Recognizing a helical face of a Lactobacillus Txe/YoeB toxin

A binder to this face of the Lactobacillus Txe/YoeB family addiction module toxin must cover aromatic and aliphatic side chains while satisfying the charged and polar groups around them. The site consists of helical surface and a short loop, and the binder is an antibody Fv. All structures and binding outcomes here come from computation, and none has been measured.

Target sequence: MDLIWTDRAWNEYLTWYSKGESKIVKRINKLIEDIKRHPYTGIGRPEGMQKDSQHRWARRVTHSDRLVYCIEDHRLVIYSCMTHYEGFKNDK

Starting design: VH: QVQLVESGPEMRKPGESLKISCKTSGYIFTKYLIAWVRQLPGKGLQWMGIIVPNTGDKRYHPSVQGHVTMSTDSSLTTAYLQWSSLKASDTGIYYCARVALSKPGEPTFDSWGQGTLVTVSS VL: DIQLTQSPDSLAVSLGERATINCKSSQSLFDSEEQKNLLAWYQHKSGQPPKLLFFWASTRASGVSDRFSGSGSGTDFTLTIDNLQAEDVALYYCQHNDDSSPNFGQGTKLEIK

Structure prediction before any mutation:
Amino acid sequence: MDLIWTDRAWNEYLTWYSKGESKIVKRINKLIEDIKRHPYTGIGRPEGMQKDSQHRWARRVTHSDRLVYCIEDHRLVIYSCMTHYEGFKNDK
Amino acid sequence: QVQLVESGPEMRKPGESLKISCKTSGYIFTKYLIAWVRQLPGKGLQWMGIIVPNTGDKRYHPSVQGHVTMSTDSSLTTAYLQWSSLKASDTGIYYCARVALSKPGEPTFDSWGQGTLVTVSS
Amino acid sequence: DIQLTQSPDSLAVSLGERATINCKSSQSLFDSEEQKNLLAWYQHKSGQPPKLLFFWASTRASGVSDRFSGSGSGTDFTLTIDNLQAEDVALYYCQHNDDSSPNFGQGTKLEIK
């Protein structure tokens, strides 16, 4: 399964590294590998985003941050990984 | 082809300011971090800090925190290292390097500038 | 923070012989998710920028001679240079990136005996 990062997601990933948050970087890596094995179940409390036209899913990175992703044509697309929880509430 | 070209050698006195540059080409500037690495006389390589070009988020090694400033200009694909007040102990060679995180868990300094010699003499 | 200690600090080796440089980390550099050791080796010749030799401890970077090899796991790593040539005179550094602090070992100076 090919891994695709949006510009936002990639910059957030680089920012976790530059902040010295190596455990968070490793957490994101672990979530991505788990998604490749079980896209909609597994670690990080996978949750479908309600009323999302892109059928995106989320997994917990920290208490307040989420890895937002979608599976399209055998591609795993990462939309964000430093996501404020309030963004998901607005998608209702 | 990836290139990092640093500004030329600098001679300064203690207390003077200095800004050196690292012009990049051959890759998408905002997709990689930039690191600064120094080699002081008789010492090995020491990382000084890393910066995310697109956001300006950055982290310094404790030994240079508060003494240097890193910055970038994405329109010029250039990274900068700056001192407001040089010390004689800043004499050394300063490298910029591209930090690749092209895959999770693969941070490498895969391309380097030629180095800028900074000489600070009292 | 993870500390890297290289040994020896310097060595002199005859042309055509084998040079061996060791790097020891204070903590394991093995990443269980990637199944890789997060250690790199660099060559720094006088008057040139550093050059990446290996990443993941043993994966050769592009353009690096097969006379060089990287090995080891966990906390103990080795850079080996077979059939030593004059152009191999350099400082050699190991580096880790496991904790987002990309520290180098203190370096090992390699000279021709």
């Amino acid at each position: 399964m090919d891994l695709i990062w949006t510009d936002r997601a990639w910059n957030e990933y680089l920012t976790w590294y530059s902040k010295g948050e190596s455990k968070i970087v490793k957490r994101i890596n672990k979530l991505i590998e788990d998604i490749k094995r079980h896209p909609y179940t597994g670690i990080g409390r996978p949750e479908g985003m309600q009323k999302d036209s892109q059928h995106r899913w989320a997994r917990r990175v920290t208490h307040s941050d989420r890895l937002v992703y979608c599976i399209e044509d055998h591609r795993l697309v990462i939309y964000s990984c430093m996501t404020h929880y309030e963004g998901f509430k607005n998608d209702k | 082809q990836v290139q990092l070209v640093e500004s030329g050698p600098e001679m300064r006195k203690p207390g003077e300011s200095l800004k050196i540059s690292c012009k990049t080409s051959g890759y998408i500037f905002t997709k990689y971090l930039i690191a600064w690495v120094r080699q002081l006389p008789g010492k090995g390589l020491q990382w000084m800090g890393i910066i995310v070009p697109n956001t300006g988020d950055k982290r310094y090694h404790p030994s240079v925190q508060g003494h240097v400033t890193m910055s970038t200009d994405s329109s010029l694909t250039t990274a900068y290292l700056q001192w407001s007040s040089l010390k004689a102990s800043d004499t050394g060679i300063y490298y910029c390097a591209r930090v690749a995180l092209s895959k999770p868990g693969e941070p490498t300094f895969d391309s380097w500038g030629q180095g800028t010699l900074v000489t600070v003499s009292s | 923070d993870i500390q890297l200690t290289q040994s020896p600090d310097s060595l002199a080796v005859s042309l055509g012989e084998r040079a061996t440089i060791n790097c020891k980390s204070s903590q394991s550099l093995f990443d269980s998710e990637e199944q890789k050791n997060l250690l790199a080796w660099y060559q720094h010749k006088s008057g040139q920028p550093p050059k990446l030799l290996f990443f993941w401890a043993s994966t050769r970077a592009s353009g690096v001679s097969d006379r060089f090899s990287g090995s080891g796991s966990g906390t103990d790593f080795t850079l080996t240079i077979d059939n030593l040539q004059a152009e191999d005179v350099a400082l050699y550094y190991c580096q880790h990136n496991d904790d987002s602090s990309p520290n180098f070992g203190q370096g090992t100076k390699l000279e021709i005996k």

Numbering is sequential along each chain. Antibody residues are marked VH or VL, and all others belong to the target. Each variant is made from, and compared with, the running best, initially the starting design.

1. VH V52F/D57V alters CDR-H2, where VH V52 rests on L14, and VH D57 contacts T15, hydrogen-bonds to S18 and forms a salt bridge with K19. The variant is expected to be a weaker binder. Phenylalanine reaches N11 as VH N54 loses it, while valine touches S18 and K19 without the polar bonds. Either mutation could be responsible.

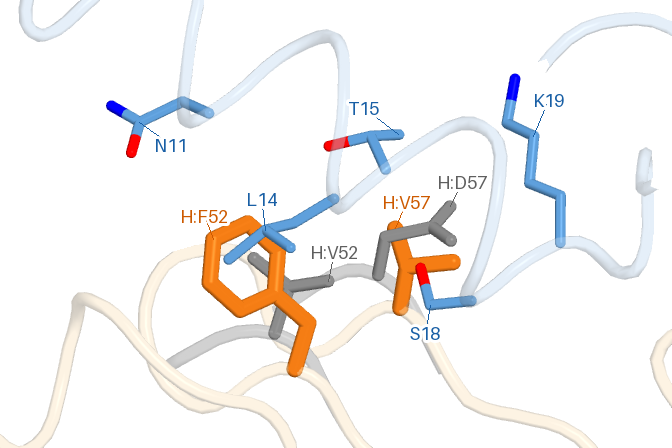
VH D57V and V52F beside target N11, L14, T15, S18 and K19, with old side chains gray, new ones orange and target residues blue. Dashes in these pictures mark polar contacts in a single prediction; some don't hold up in repeat predictions, and the text doesn't count them.

2. VH D57V/VL D99S pairs the same aspartate replacement with a change to VL D99, which grazes G20 and S22 from CDR-L3. Weaker binding is predicted. Serine meets Y17, and valine keeps a backbone hydrogen bond to S18 but cannot pair with the charge of K19, a plausible cost.

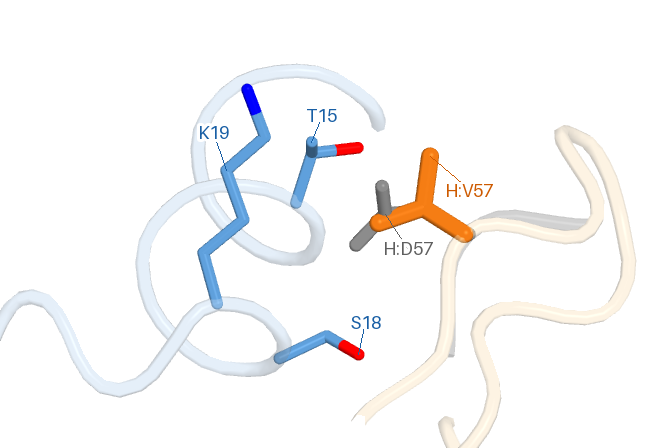
VH D57V with target T15, S18 and K19.

3. VL D99S alone removes the carboxylate at the margin of G20 and S22. Expected binding is about the same. Serine contacts Y17 and hydrogen-bonds to the S22 backbone, while VL S100 loses Y17 and G20, apparently an even trade. This points to VH D57V as the liability in variant 2.

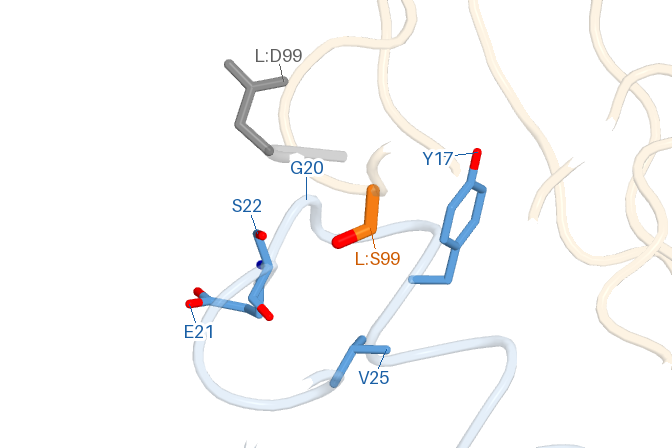
VL D99S with target Y17, G20, E21, S22 and V25, the old binder overlaid on the new pose.

4. VH R59H replaces a CDR-H2 arginine that lies against S18 and G20 and hydrogen-bonds to the S18 backbone. This design is expected to be a much weaker binder. No reliable pose emerges, but the shorter histidine may be unable to reproduce arginine's fit where the helix ends.

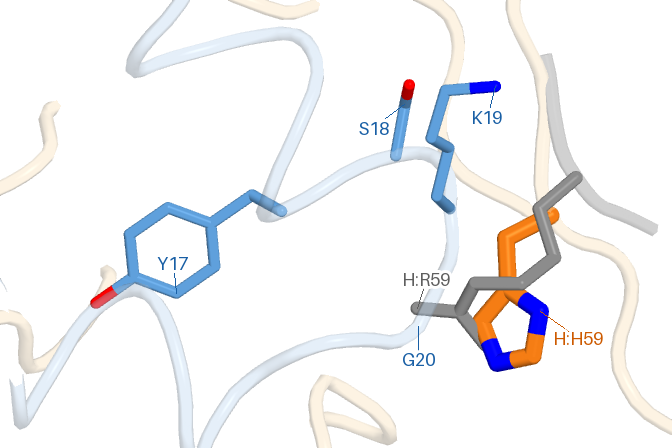
VH R59H with target Y17, S18, K19 and G20.

5. VH P107G removes a CDR-H3 proline ring that sits against Y17. Predicted binding weakens. Glycine only brushes the tyrosine, so the likely costs are lost nonpolar contact and a more flexible loop.

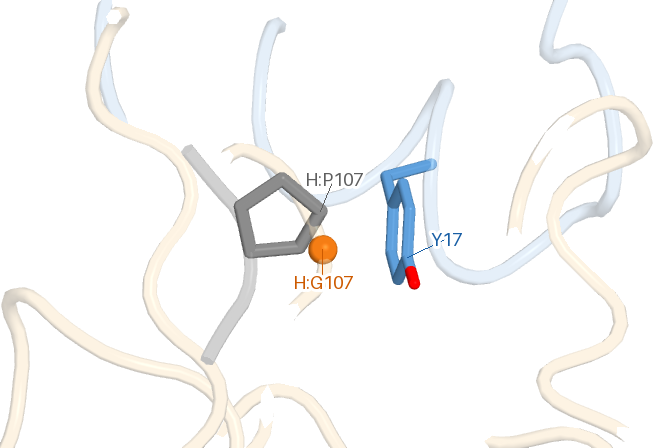
VH P107G with target Y17.

6. VH R59L/VL S100Y changes the arginine bonded to the S18 backbone and a CDR-L3 serine touching Y17 and G20. A much weaker binder is expected, with no dependable pose. Leucine has no side-chain donor for the backbone, although this pairing cannot apportion the loss.

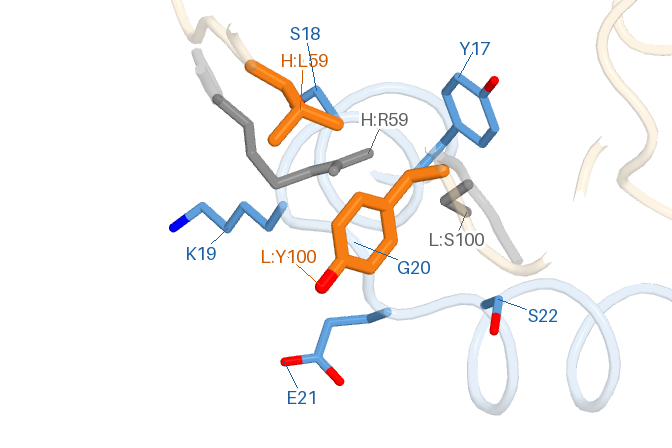
VL S100Y and VH R59L with target Y17, S18, K19, G20, E21 and S22.

7. VH V52F alone enlarges the valine resting on L14. The prediction is for weaker binding. The ring adds N11 and T15, but VH N54 loses N11, and VH D57 loses T15 and its hydrogen bond to S18. The extra bulk seems to displace useful neighbors.

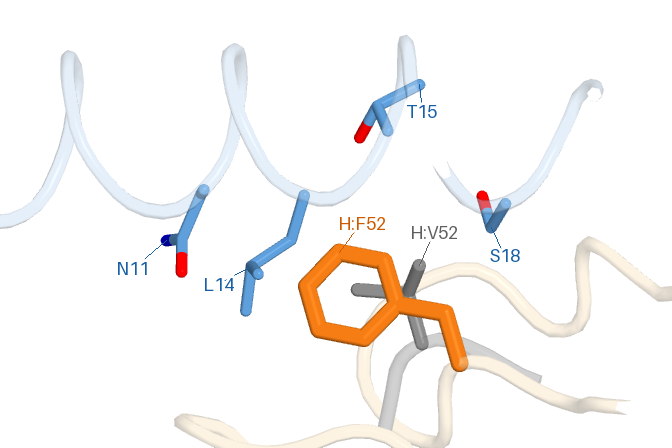
VH V52F with target N11, L14, T15 and S18.

8. VL S100Y alone puts an aromatic ring where serine touches Y17 and G20. It is expected to be a weaker binder. Tyrosine keeps Y17 and reaches S22 and V25 but leaves G20, suggesting a poorer fit against the loop. The steeper fall in variant 6 probably involves VH R59L.

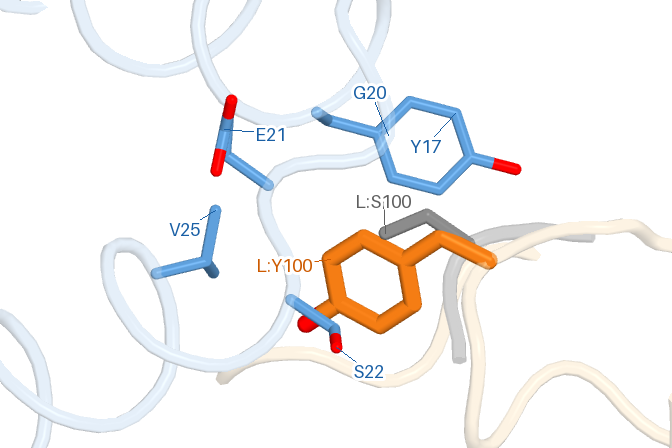
VL S100Y with target Y17, G20, E21, S22 and V25.

9. VH V52F/VL E33T changes the valine on L14 and a CDR-L1 glutamate lying against K30. Predicted binding is essentially unchanged. Phenylalanine again takes over N11 and T15 from its neighbors, while threonine touches K30 and target E33. Since VH V52F alone is unfavorable, threonine appears to compensate. The starting design remains the running best.

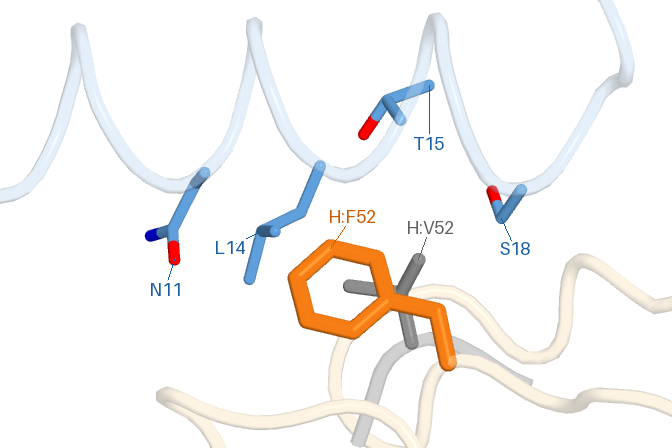
VH V52F with target N11, L14, T15 and S18.

10. VH R59T/S102N replaces the arginine over S18 and G20 and a CDR-H3 serine that skims W10. Binding is expected to be much weaker. Threonine keeps a hydrogen bond to the S18 backbone but loses the packing, asparagine finds no stable partner, and VH D57 stops packing against K19. Neither mutation is isolated, but that hydrogen bond alone seems insufficient.

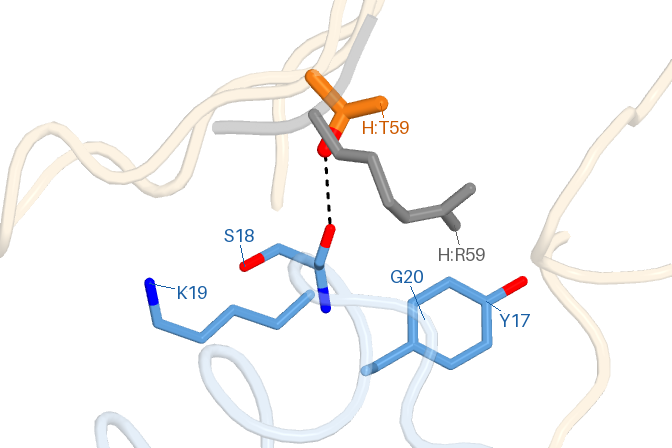
VH R59T with target Y17, S18, K19 and G20.

11. VH I50L/VL S100D alters two residues on Y17, the CDR-H2 isoleucine also touching S18 and the serine G20. The result is expected to be a weaker binder. Leucine retains only Y17 and aspartate only G20, and VH R59 no longer lies against S18. Looser coverage of the helix end may explain the decline.

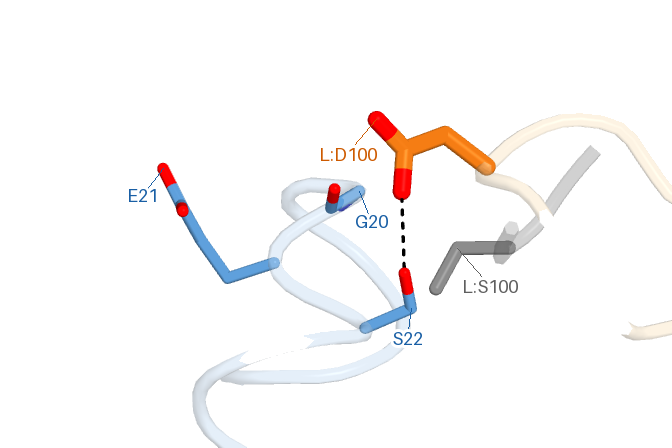
VL S100D with target G20, E21 and S22, the old binder overlaid on the new pose.

12. VH L33F/VL S100G changes a CDR-H1 leucine set against L14, Y17 and S18, along with the serine on Y17 and G20. The model predicts much weaker binding and gives no trustworthy pose. Crowding by phenylalanine and loosening of CDR-L3 by glycine are both possible causes.

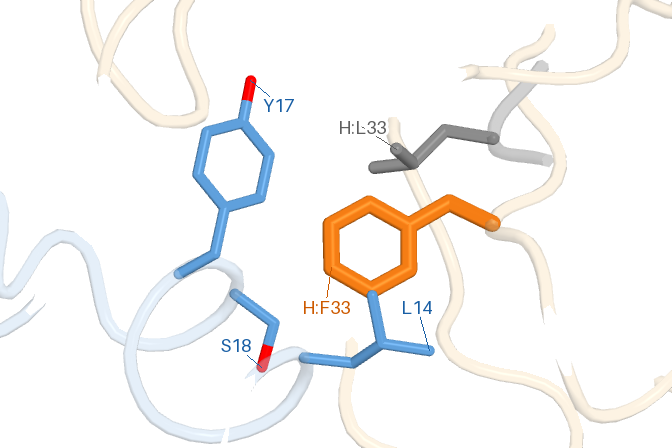
VH L33F with target L14, Y17 and S18.

13. VL N97Q adds a methylene to a CDR-L3 asparagine in faint contact with Y17. A much weaker binder is predicted, and the pose is uncertain. So slight a contact does not explain the loss, though the longer amide might disturb the loop.

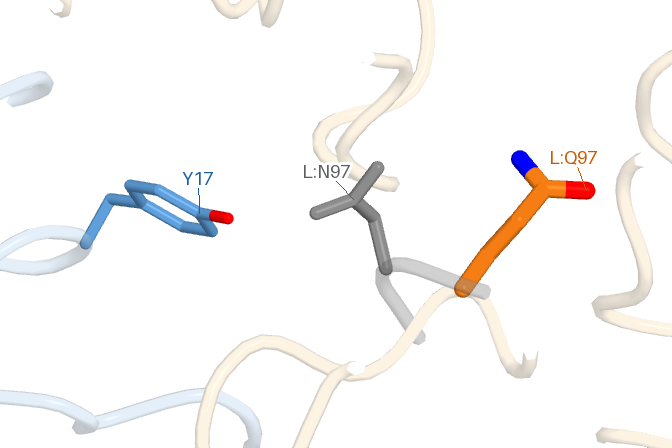
VL N97Q with target Y17.

14. VH L101F/VL E34Y replaces a CDR-H3 leucine on L14 and Y17 and a CDR-L1 glutamate with no persistent target contact. The variant is expected to be a stronger binder and becomes the running best. Phenylalanine spans W10, Y13, L14 and Y17, while tyrosine lies against N29 and target E33. Fuller coverage of the aromatic patch and removal of an acid near target E33 may both help, but their contributions are not separated.

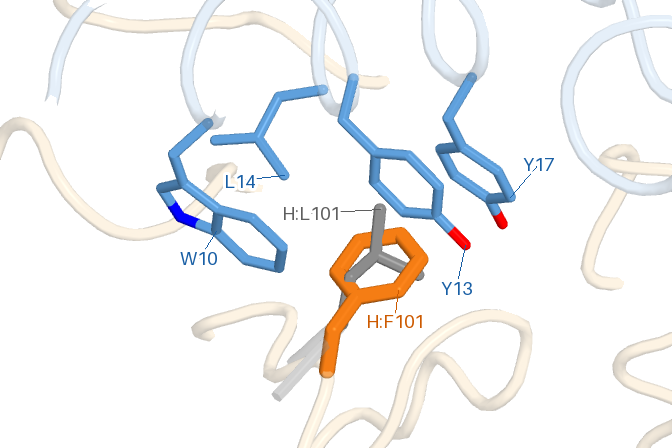
VH L101F with target W10, Y13, L14 and Y17.

15. VL E33T shortens a glutamate that now touches K30 and target E33 and forms a salt bridge with R37. Stronger binding is predicted, and this mutation also joins the running best. Threonine touches only target E33, while hydrogen bonds appear from VL Y34 to N29 and from VL N97 to Y17, and VL D31 pairs with K26. These gains, with less repulsion from target E33, probably outweigh the lost salt bridge.

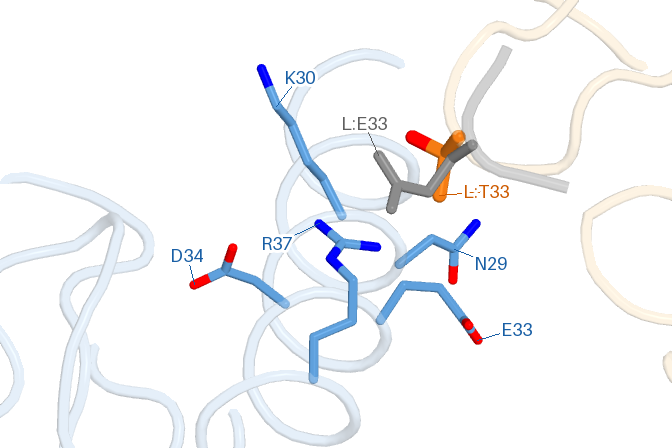
VL E33T with target N29, K30, E33, D34 and R37.

16. VH Y32F/R59K changes a CDR-H1 tyrosine that grazes L14 and the arginine, which now hydrogen-bonds to the backbone of Y17 and S18. This is expected to be a weaker binder. Phenylalanine makes no lasting contact, and lysine keeps only G20. Positive charge alone seems not to replace the guanidinium group, although VH Y32F may contribute.

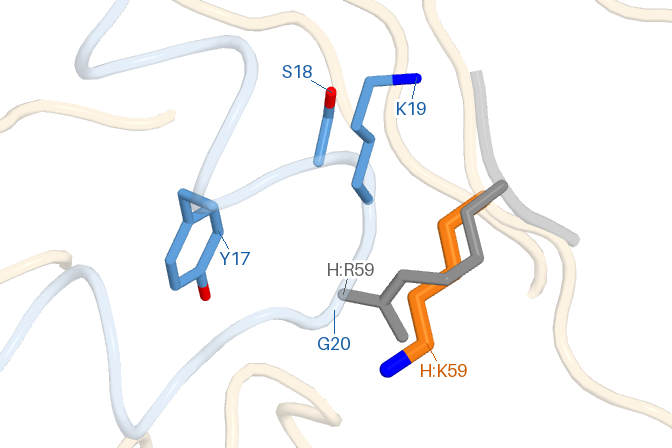
VH R59K with target Y17, S18, K19 and G20.

17. VH L33V/VL D98N trims the leucine on L14 and Y17 and neutralizes a CDR-L3 aspartate paired with K26. Expected binding stays about level, and neither mutation is kept. Valine preserves the leucine's contacts, whereas asparagine only brushes S22 and K26. VL D31 still pairs with K26, which may make the lost salt bridge tolerable.

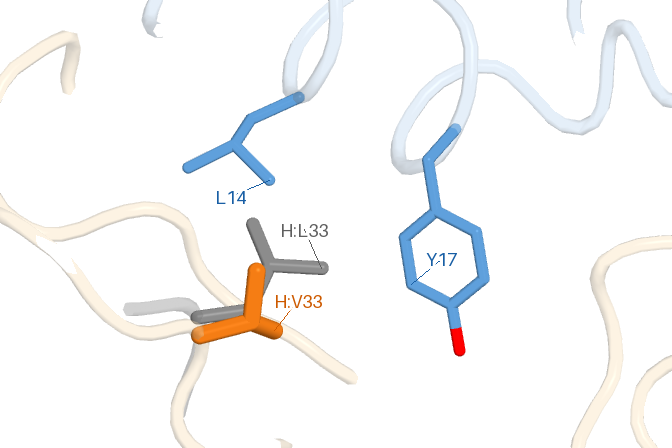
VH L33V with target L14 and Y17.

The best design overall is variant 15, carrying VH L101F and VL E33T/E34Y. It is expected to be a much stronger binder than the starting design, and its interface is modelled with confidence.

Final design: VH: QVQLVESGPEMRKPGESLKISCKTSGYIFTKYLIAWVRQLPGKGLQWMGIIVPNTGDKRYHPSVQGHVTMSTDSSLTTAYLQWSSLKASDTGIYYCARVAFSKPGEPTFDSWGQGTLVTVSS VL: DIQLTQSPDSLAVSLGERATINCKSSQSLFDSTYQKNLLAWYQHKSGQPPKLLFFWASTRASGVSDRFSGSGSGTDFTLTIDNLQAEDVALYYCQHNDDSSPNFGQGTKLEIK

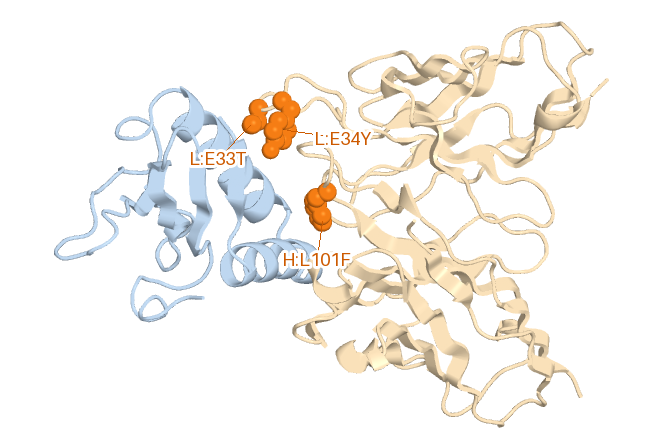
The final complex, with the target pale blue, the binder pale orange and side chains that differ from the start as orange spheres.

The predictions favor close nonpolar coverage of W10, Y13, L14 and Y17, with phenylalanine at VH 101, proline at VH 107 and aliphatic side chains at VH 33, 50 and 52. At the helix end they favor arginine at VH 59 for the backbone of Y17 and S18, aspartate at VH 57 for S18 and K19, and the compact VL N97 and S100 beside Y17. Near N29 and target E33 they favor neutral threonine and tyrosine at VL 33 and 34, the tyrosine tested only together with VH L101F. At the rim, VH K31 meets D7, and VL D31 and D98 meet K26.

The changes to avoid, on these predictions, are replacing VH R59, stripping the polar group from VH D57 or the ring from VH P107, lengthening VL N97, and putting aromatic bulk at VH 52 or VL 100. Added contacts do not help by themselves, and a large ring seems to suit this target only where it leaves the neighboring interactions intact.